The starting design was a 71-residue minibinder for Immunity protein 53 from Bacteroidota, and it had no well-defined position on that target. Every structure and binding effect described here was computed rather than measured.

Target sequence: MNNIFEWLVNWFNSNCDGDWEHENGIKIYTVSNPGWFISIGLRDTPLEDKIIESELIEKSDDDWYFYGIKSAKFEASGDTNKLIFLLTKFKELVEAAATERL

Starting design: SDFDFEGLLEFLQTLLKRFPGFPIVIELERDGTFTVYPADGASAEERDEIVEIAREFGLPIVLRPLAERRS

In silico complex, binder last:
């Protein structure tokens, strides 16, 4: 299971209980910059109270991203080549939170 | 499988190139499928094009109006 989308599906399903997914969906948007915006709900997960201040990292007009956590949401954006990168950042945060709770 | 990763990425990048004028929302479903929501102004031809592109990449998507997102 090395596919980030397969990991994401499994993580999402591990949190579903018939109600959670109505408040805590995974949304991927196309944006006109061009690029991606990602929003993932974190309520009732180990990341719910995490705060990560977002900061735009811009190396060029076509090499930029930001991500952060606040108000129980992971929010991220980046250029057209950043989708996998940003989802991988989310996975790293989830895995770090799981280790921290041990 | 490879189609879950590479096919989906190529599909999404193709949508960015073909439909730069409106946002497209993609939601993950409990059964592991992806529902695609074109913006409210998408034409029938544009919706048909999205389905055809998904077929080219071998992706089983569900296309739904954005107004039907969340029951």
């Amino acid at each position: 299971m090395n596919n980030i989308f397969e990991w994401l599906v499994n993580w999402f399903n591990s949190n579903c209980d018939g109600d959670w997914e109505h408040e805590n969906g995974i949304k991927i948007y196309t944006v006109s910059n061009p690029g991606w915006f990602i929003s993932i709900g974190l309520r009732d997960t180990p990341l719910e109270d995490k705060i990560i201040e977002s900061e735009l990292i811009e190396k060029s007009d076509d090499d930029w991203y930001f991500y952060g956590i606040k108000s129980a949401k992971f929010e991220a954006s980046g250029d057209t080549n950043k989708l996998i990168f940003l989802l991988t950042k989310f996975k790293e945060l989830v895995e770090a939170a799981a280790t921290e709770r041990l | 499988s490879d189609f879950d990763f590479e096919g989906l990425l190529e599909f999404l990048q193709t949508l960015l190139k073909r439909f730069p004028g409106f946002p497209i929302v993609i939601e993950l479903e409990r059964d592991g499928t992806f529902t695609v929501y074109p913006a409210d102004g998408a034409s029938a031809e544009e919706r048909d094009e999205i389905v055809e592109i998904a077929r080219e990449f071998g992706l089983p998507i569900v296309l739904r109006p954005l107004a039907e997102r969340r029951s």

Each variant was made from the template, the best design up to that point, and compared with it. All mutations were in the binder.

## Variant 1: L12I

L12I moved the branch point of a leucine in the first helix, which had no reliable contacts. The variant came out behind in the prediction and also lacked a settled pose.

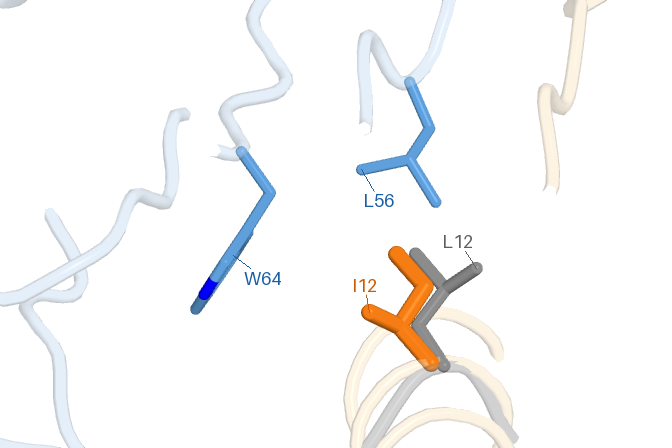
L12I near target L56 and W64, with the old binder laid onto the new pose (old side chain gray, new orange, target residues blue). These views use one predicted model apiece and draw its polar contacts as dashes; the discussion ignores those that don't recur across predictions.

## Variant 2: L8Y

L8Y put an aromatic ring in place of another first-helix leucine with no known partner. This was a poorer predicted binder, and its placement remained uncertain.

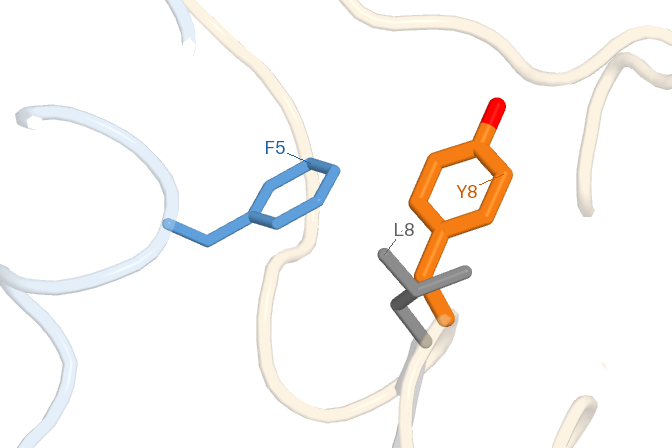
L8Y beside target F5.

## Variant 3: S1N and R70Y

S1N and R70Y altered loop residues at opposite ends of the chain, neither with defined contacts. The modelled interaction got weaker. No pose emerged, and the two effects could not be separated.

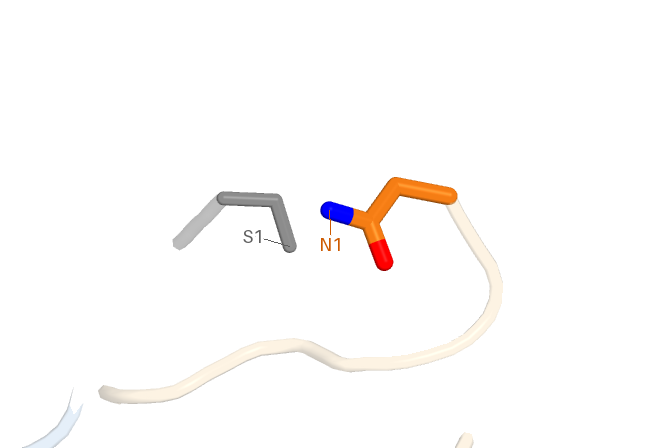
S1N, with the old binder laid onto the new pose and no target residue close enough to draw.

## Variant 4: I26W

I26W enlarged a first-strand residue whose partners were undetermined. The variant fell behind in the prediction, with no dependable interface to explain why.

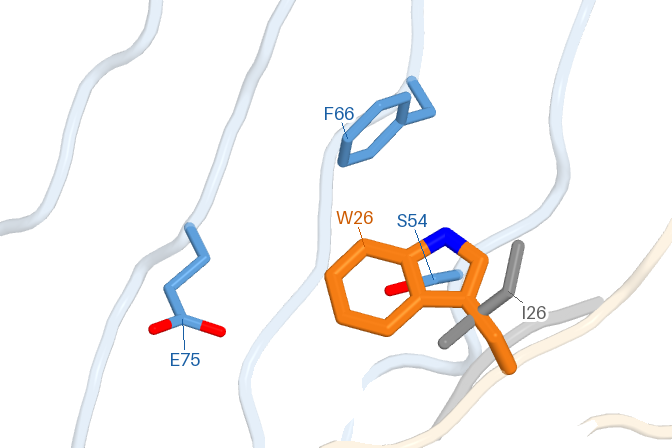
I26W near target S54, F66 and E75, with the old binder laid onto the new pose.

## Variant 5: L16F

L16F made a first-helix leucine, also without established contacts, larger and aromatic. It gave a poorer predicted binder that still had no clear site.

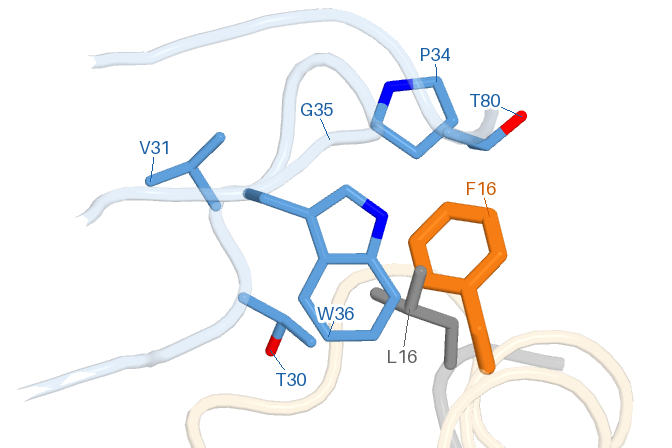
L16F near target T30, G35, W36 and T80.

## Variant 6: L28K

L28K introduced a positive charge at a first-strand leucine with no assigned contacts. The modelled interaction weakened, and the pose stayed unresolved.

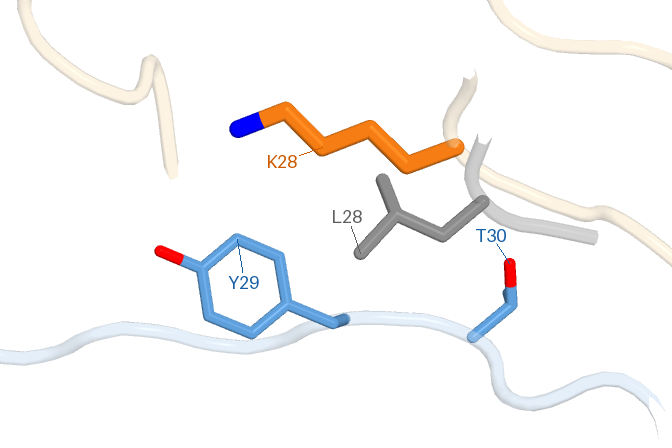
L28K near target Y29 and T30, with the old binder laid onto the new pose.

## Variant 7: L16R

L16R exchanged the unplaced L16 for a long, charged side chain. It came out behind in the prediction and did not dock convincingly, so the starting design remained the template.

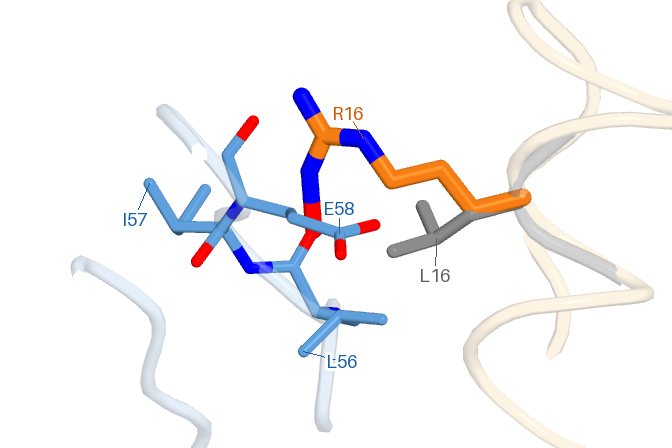
L16R near target L56, I57 and E58, with the old binder laid onto the new pose.

## Variant 8: L16Q

L16Q gave the same leucine, still without known partners, a neutral amide instead. The modelled interaction became far stronger, and this variant became the template.

The binder now had a defined pose, with Q16 resting against target T30, W36 and T80 and hydrogen-bonding to the backbone of target G35. This partly polar spot probably suited a side chain that could both pack and hydrogen-bond. Leucine and phenylalanine lack a polar tip, while arginine is longer and charged.

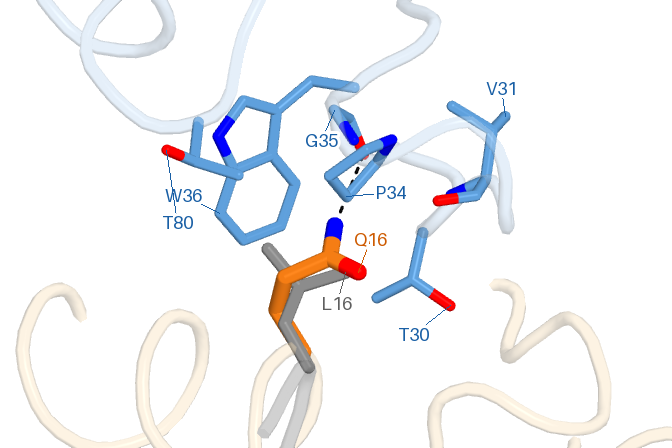
L16Q near target T30, G35, W36 and T80.

## Variant 9: L28F

L28F enlarged a strand residue that lay against target V9, F12 and I26 and shared a backbone hydrogen bond with the last of these. The variant was a better predicted binder and was carried forward.

F28 kept those contacts and also reached target L8 and I28, so the ring seemed to fill the hydrophobic patch more completely. The gain came even though binder I26 stopped packing on target I28 and binder E27 lost its salt bridge to target K27.

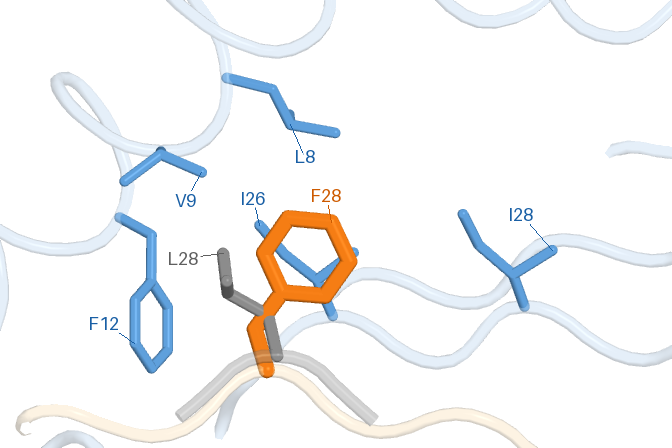
L28F among target L8, V9, F12, I26 and I28.

## Variant 10: Q13R

Q13R replaced a helix residue that only grazed target W36. The variant came out far behind in the prediction, and the pose became uncertain. Arginine's length or charge may have been unwelcome there, but so light a contact did not explain the size of the loss.

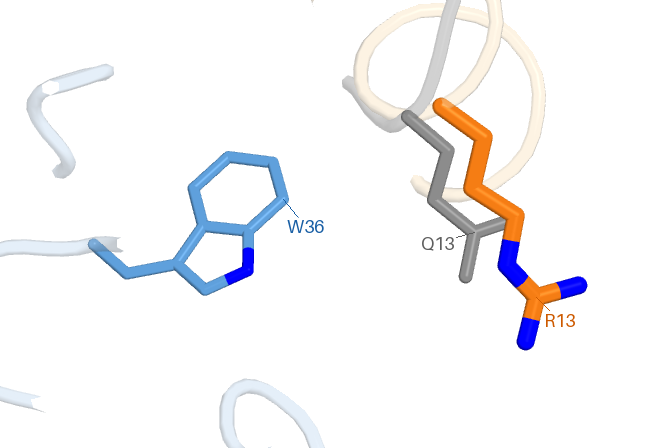
Q13R beside target W36, with the variant laid onto the earlier design's pose.

## Variant 11: E29S

E29S shortened a strand residue in marginal contact with target F12. The modelled interaction got much weaker.

S29 brushed target F12 and N13. Binder F22 gained a backbone hydrogen bond to target T30, while Q16 lost its bond to target G35. These small shifts offered no clear cause, although serine may have been too short for the position.

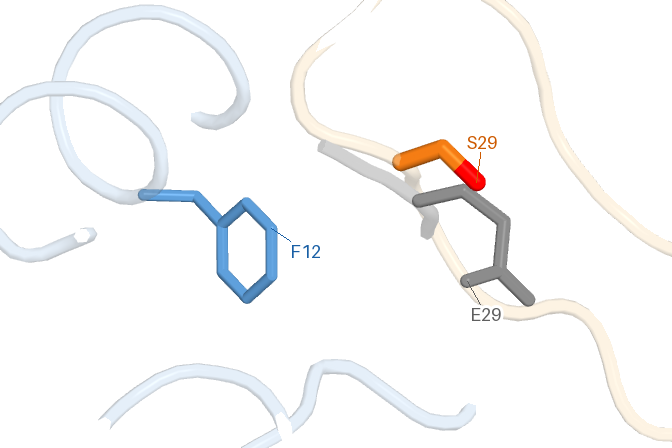
E29S beside target F12.

## Variant 12: E6V

E6V changed a helix glutamate that lightly touched target N3. The result was a far poorer predicted binder with no reliable pose. Valine's branching tends to disfavor helices, so the cause may have lain in the binder's own fold.

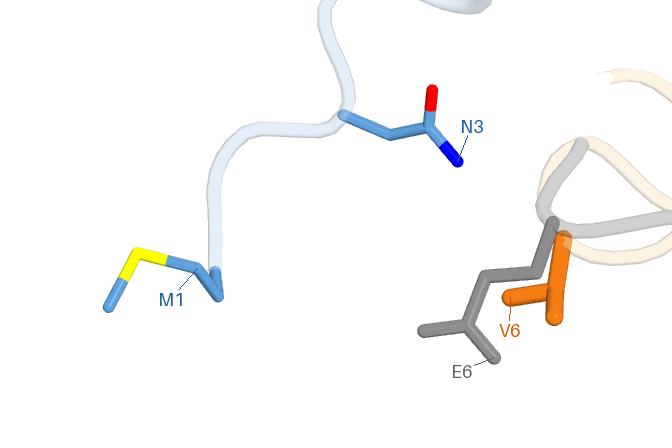
E6V near target M1 and N3.

## Variant 13: P20E

P20E replaced a loop proline that skimmed target S32. It came out behind in the prediction, and E20 made no lasting contact with the target. Proline's rigidity may have helped to shape this loop.

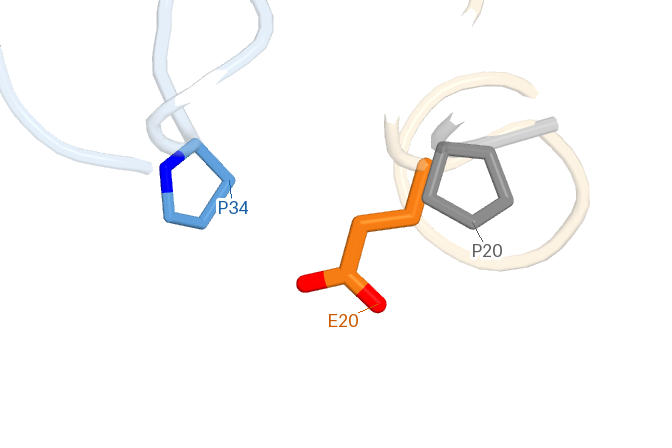
P20E near target P34.

## Variant 14: I24Y and F28N

I24Y and F28N changed two first-strand residues. I24 had hydrogen-bonded to target T30 through its backbone, and F28 had covered target L8, V9, F12, I26 and I28. The modelled interaction became far weaker, and the pose was lost. A small polar amide was probably a poor match for that hydrophobic patch, though the tyrosine may also have contributed.

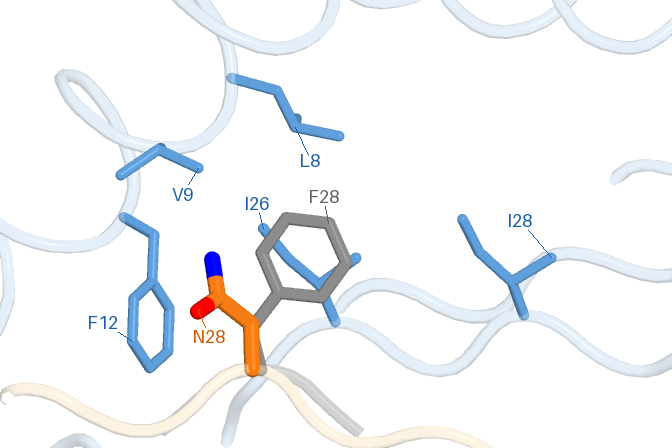
F28N among target L8, V9, F12, I26 and I28, with the variant laid onto the earlier design's pose.

## Variant 15: L9E and I26V

L9E changed a helix residue lying against target F5 and I84, and I26V trimmed a strand residue whose backbone paired with target I28. The pair came out ahead in the prediction, and both entered the template.

E9 and V26 preserved those contacts, and binder L12 newly packed against target I28. Valine may have left room for L12, and glutamate may have packed through its methylene groups with its charge exposed. Neither mutation was tested alone.

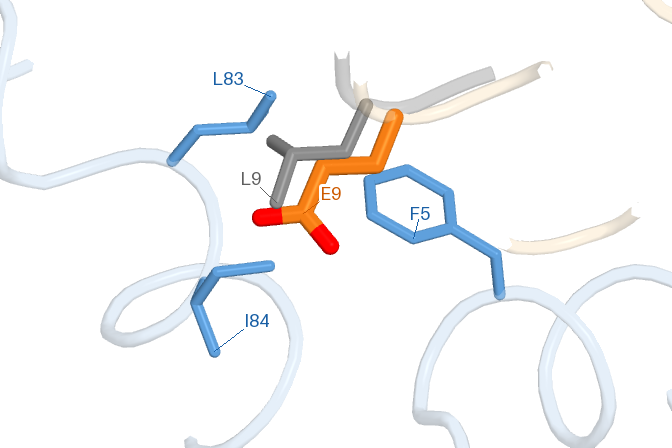
L9E near target F5, L83 and I84.

## Variant 16: E27R and E29N

E27R reversed the charge of a strand residue resting on target K27, while E29N shortened the one that grazed target F12. This was a much poorer predicted binder, without a settled pose. Repulsion between arginine and the target lysine was a plausible cause, but so was shortening position 29, as serine had done.

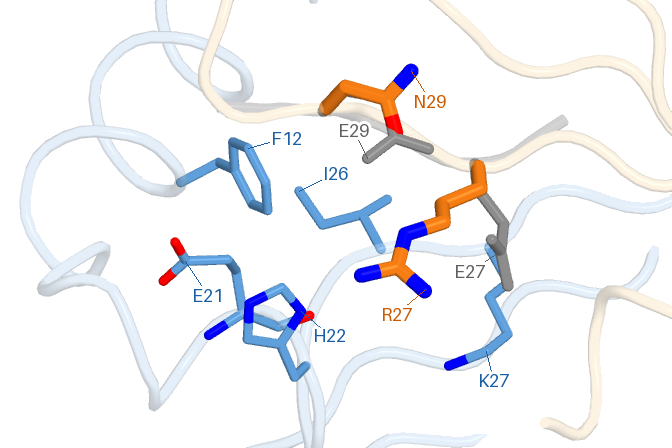
E27R and E29N near target F12, E21 and K27, with the variant laid onto the earlier design's pose.

## Variant 17: G32N and R69F

G32N added a side chain at a second-strand position with no steady contact, and R69F replaced a loop arginine hydrogen-bonded to target Y29. The modelled interaction grew stronger, and both mutations were retained.

N32 formed a hydrogen bond with target N13, and F69 packed against target K27 and Y29, whose long stem and ring offer a natural surface for phenylalanine. Either mutation could have been responsible. The bond from Q16 to target G35 disappeared, suggesting that it was dispensable by this stage.

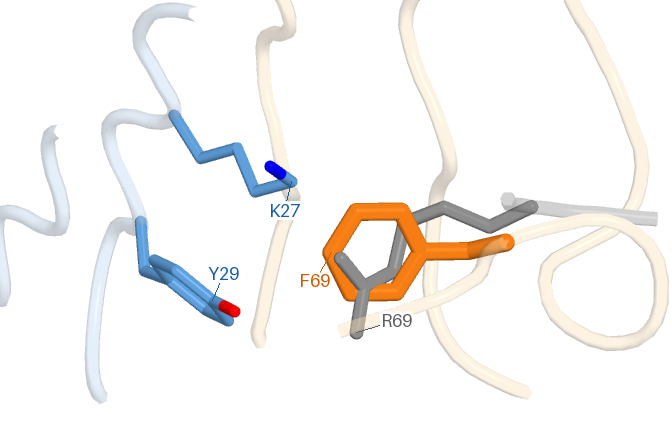
R69F beside target K27 and Y29.

## Variant 18: E29Q

E29Q removed the charge, but kept the length, of a residue now brushing target F12 and N13. The variant came out about level in the prediction and was not adopted.

Q29 grazed only target F12, and Q16 regained its bond to target G35. Set beside the serine and asparagine variants, this suggested that length mattered more than charge here.

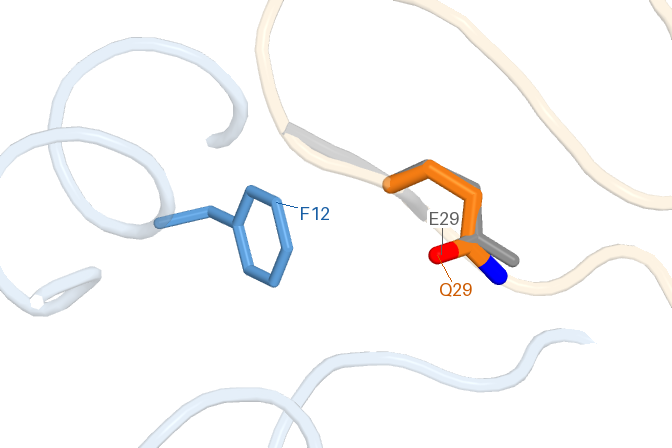
E29Q beside target F12.

## Variant 19: L12I and R30K

L12I altered a helix residue packed against target F5, I28, W36 and L83. R30K altered a strand residue that lay on target C16 and E21 and formed a salt bridge with the latter. The modelled interaction was essentially unchanged, and the template stayed.

I12 no longer reached target L83, and K30 only skimmed target F12, N13, C16 and E21, without the salt bridge. Q16 again bonded to target G35, which may have offset these losses.

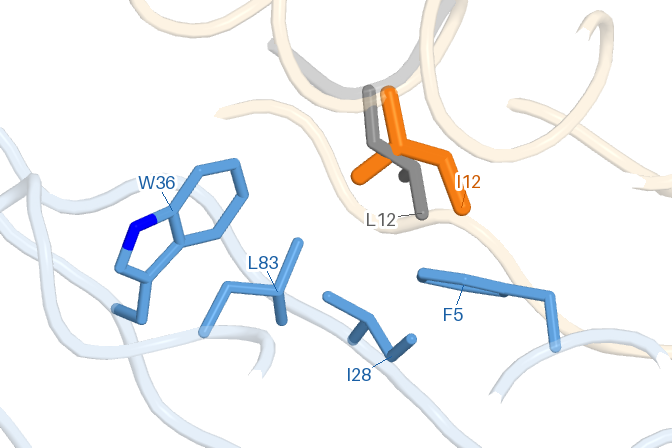
L12I among target F5, I28, W36 and L83.

## The resulting design

The best design was variant 17, carrying L9E, L16Q, I26V, L28F, G32N and R69F. It was a far better predicted binder than the start and had a well-defined interface.

Final sequence: SDFDFEGLEEFLQTLQKRFPGFPIVVEFERDNTFTVYPADGASAEERDEIVEIAREFGLPIVLRPLAEFRS

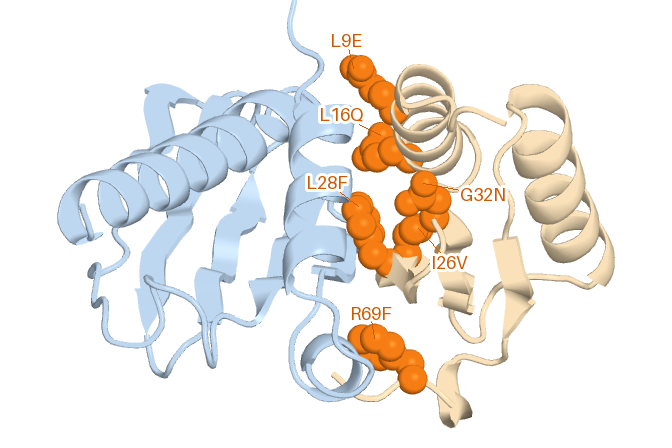
The final complex, with the target pale blue, the binder pale orange and the side chains that differ from the start as orange spheres.

## What the target asked of a binder

The predictions favored a binder strand whose backbone paired, through positions 24, 26 and 28, with target T30, I28 and I26. Beside it, binder F5, L8, E9 and L12 formed a helical face covering target F5 and nearby residues. The clearest preferences were a neutral amide at position 16, against target T30, W36 and T80, and an aromatic ring at position 28, on the hydrophobic patch around target F12.

Around the edge, the favored design placed N32 against target N13 and F69 against target K27 and Y29, although these were only tested together. Binder R30 and R70 formed salt bridges with target E21 and E23, the first apparently replaceable. Position 29 accepted glutamate or glutamine.

The predictions argued against hydrophobic or positively charged replacements for Q16, a short residue at 29, valine at 6, arginine at 13 and glutamate in place of P20. Less certainly, they disfavored polar residues at 28 and a positive charge at 27, facing target K27. Several of these positions hardly touched the target, so a light contact did not mean that a residue was free to change.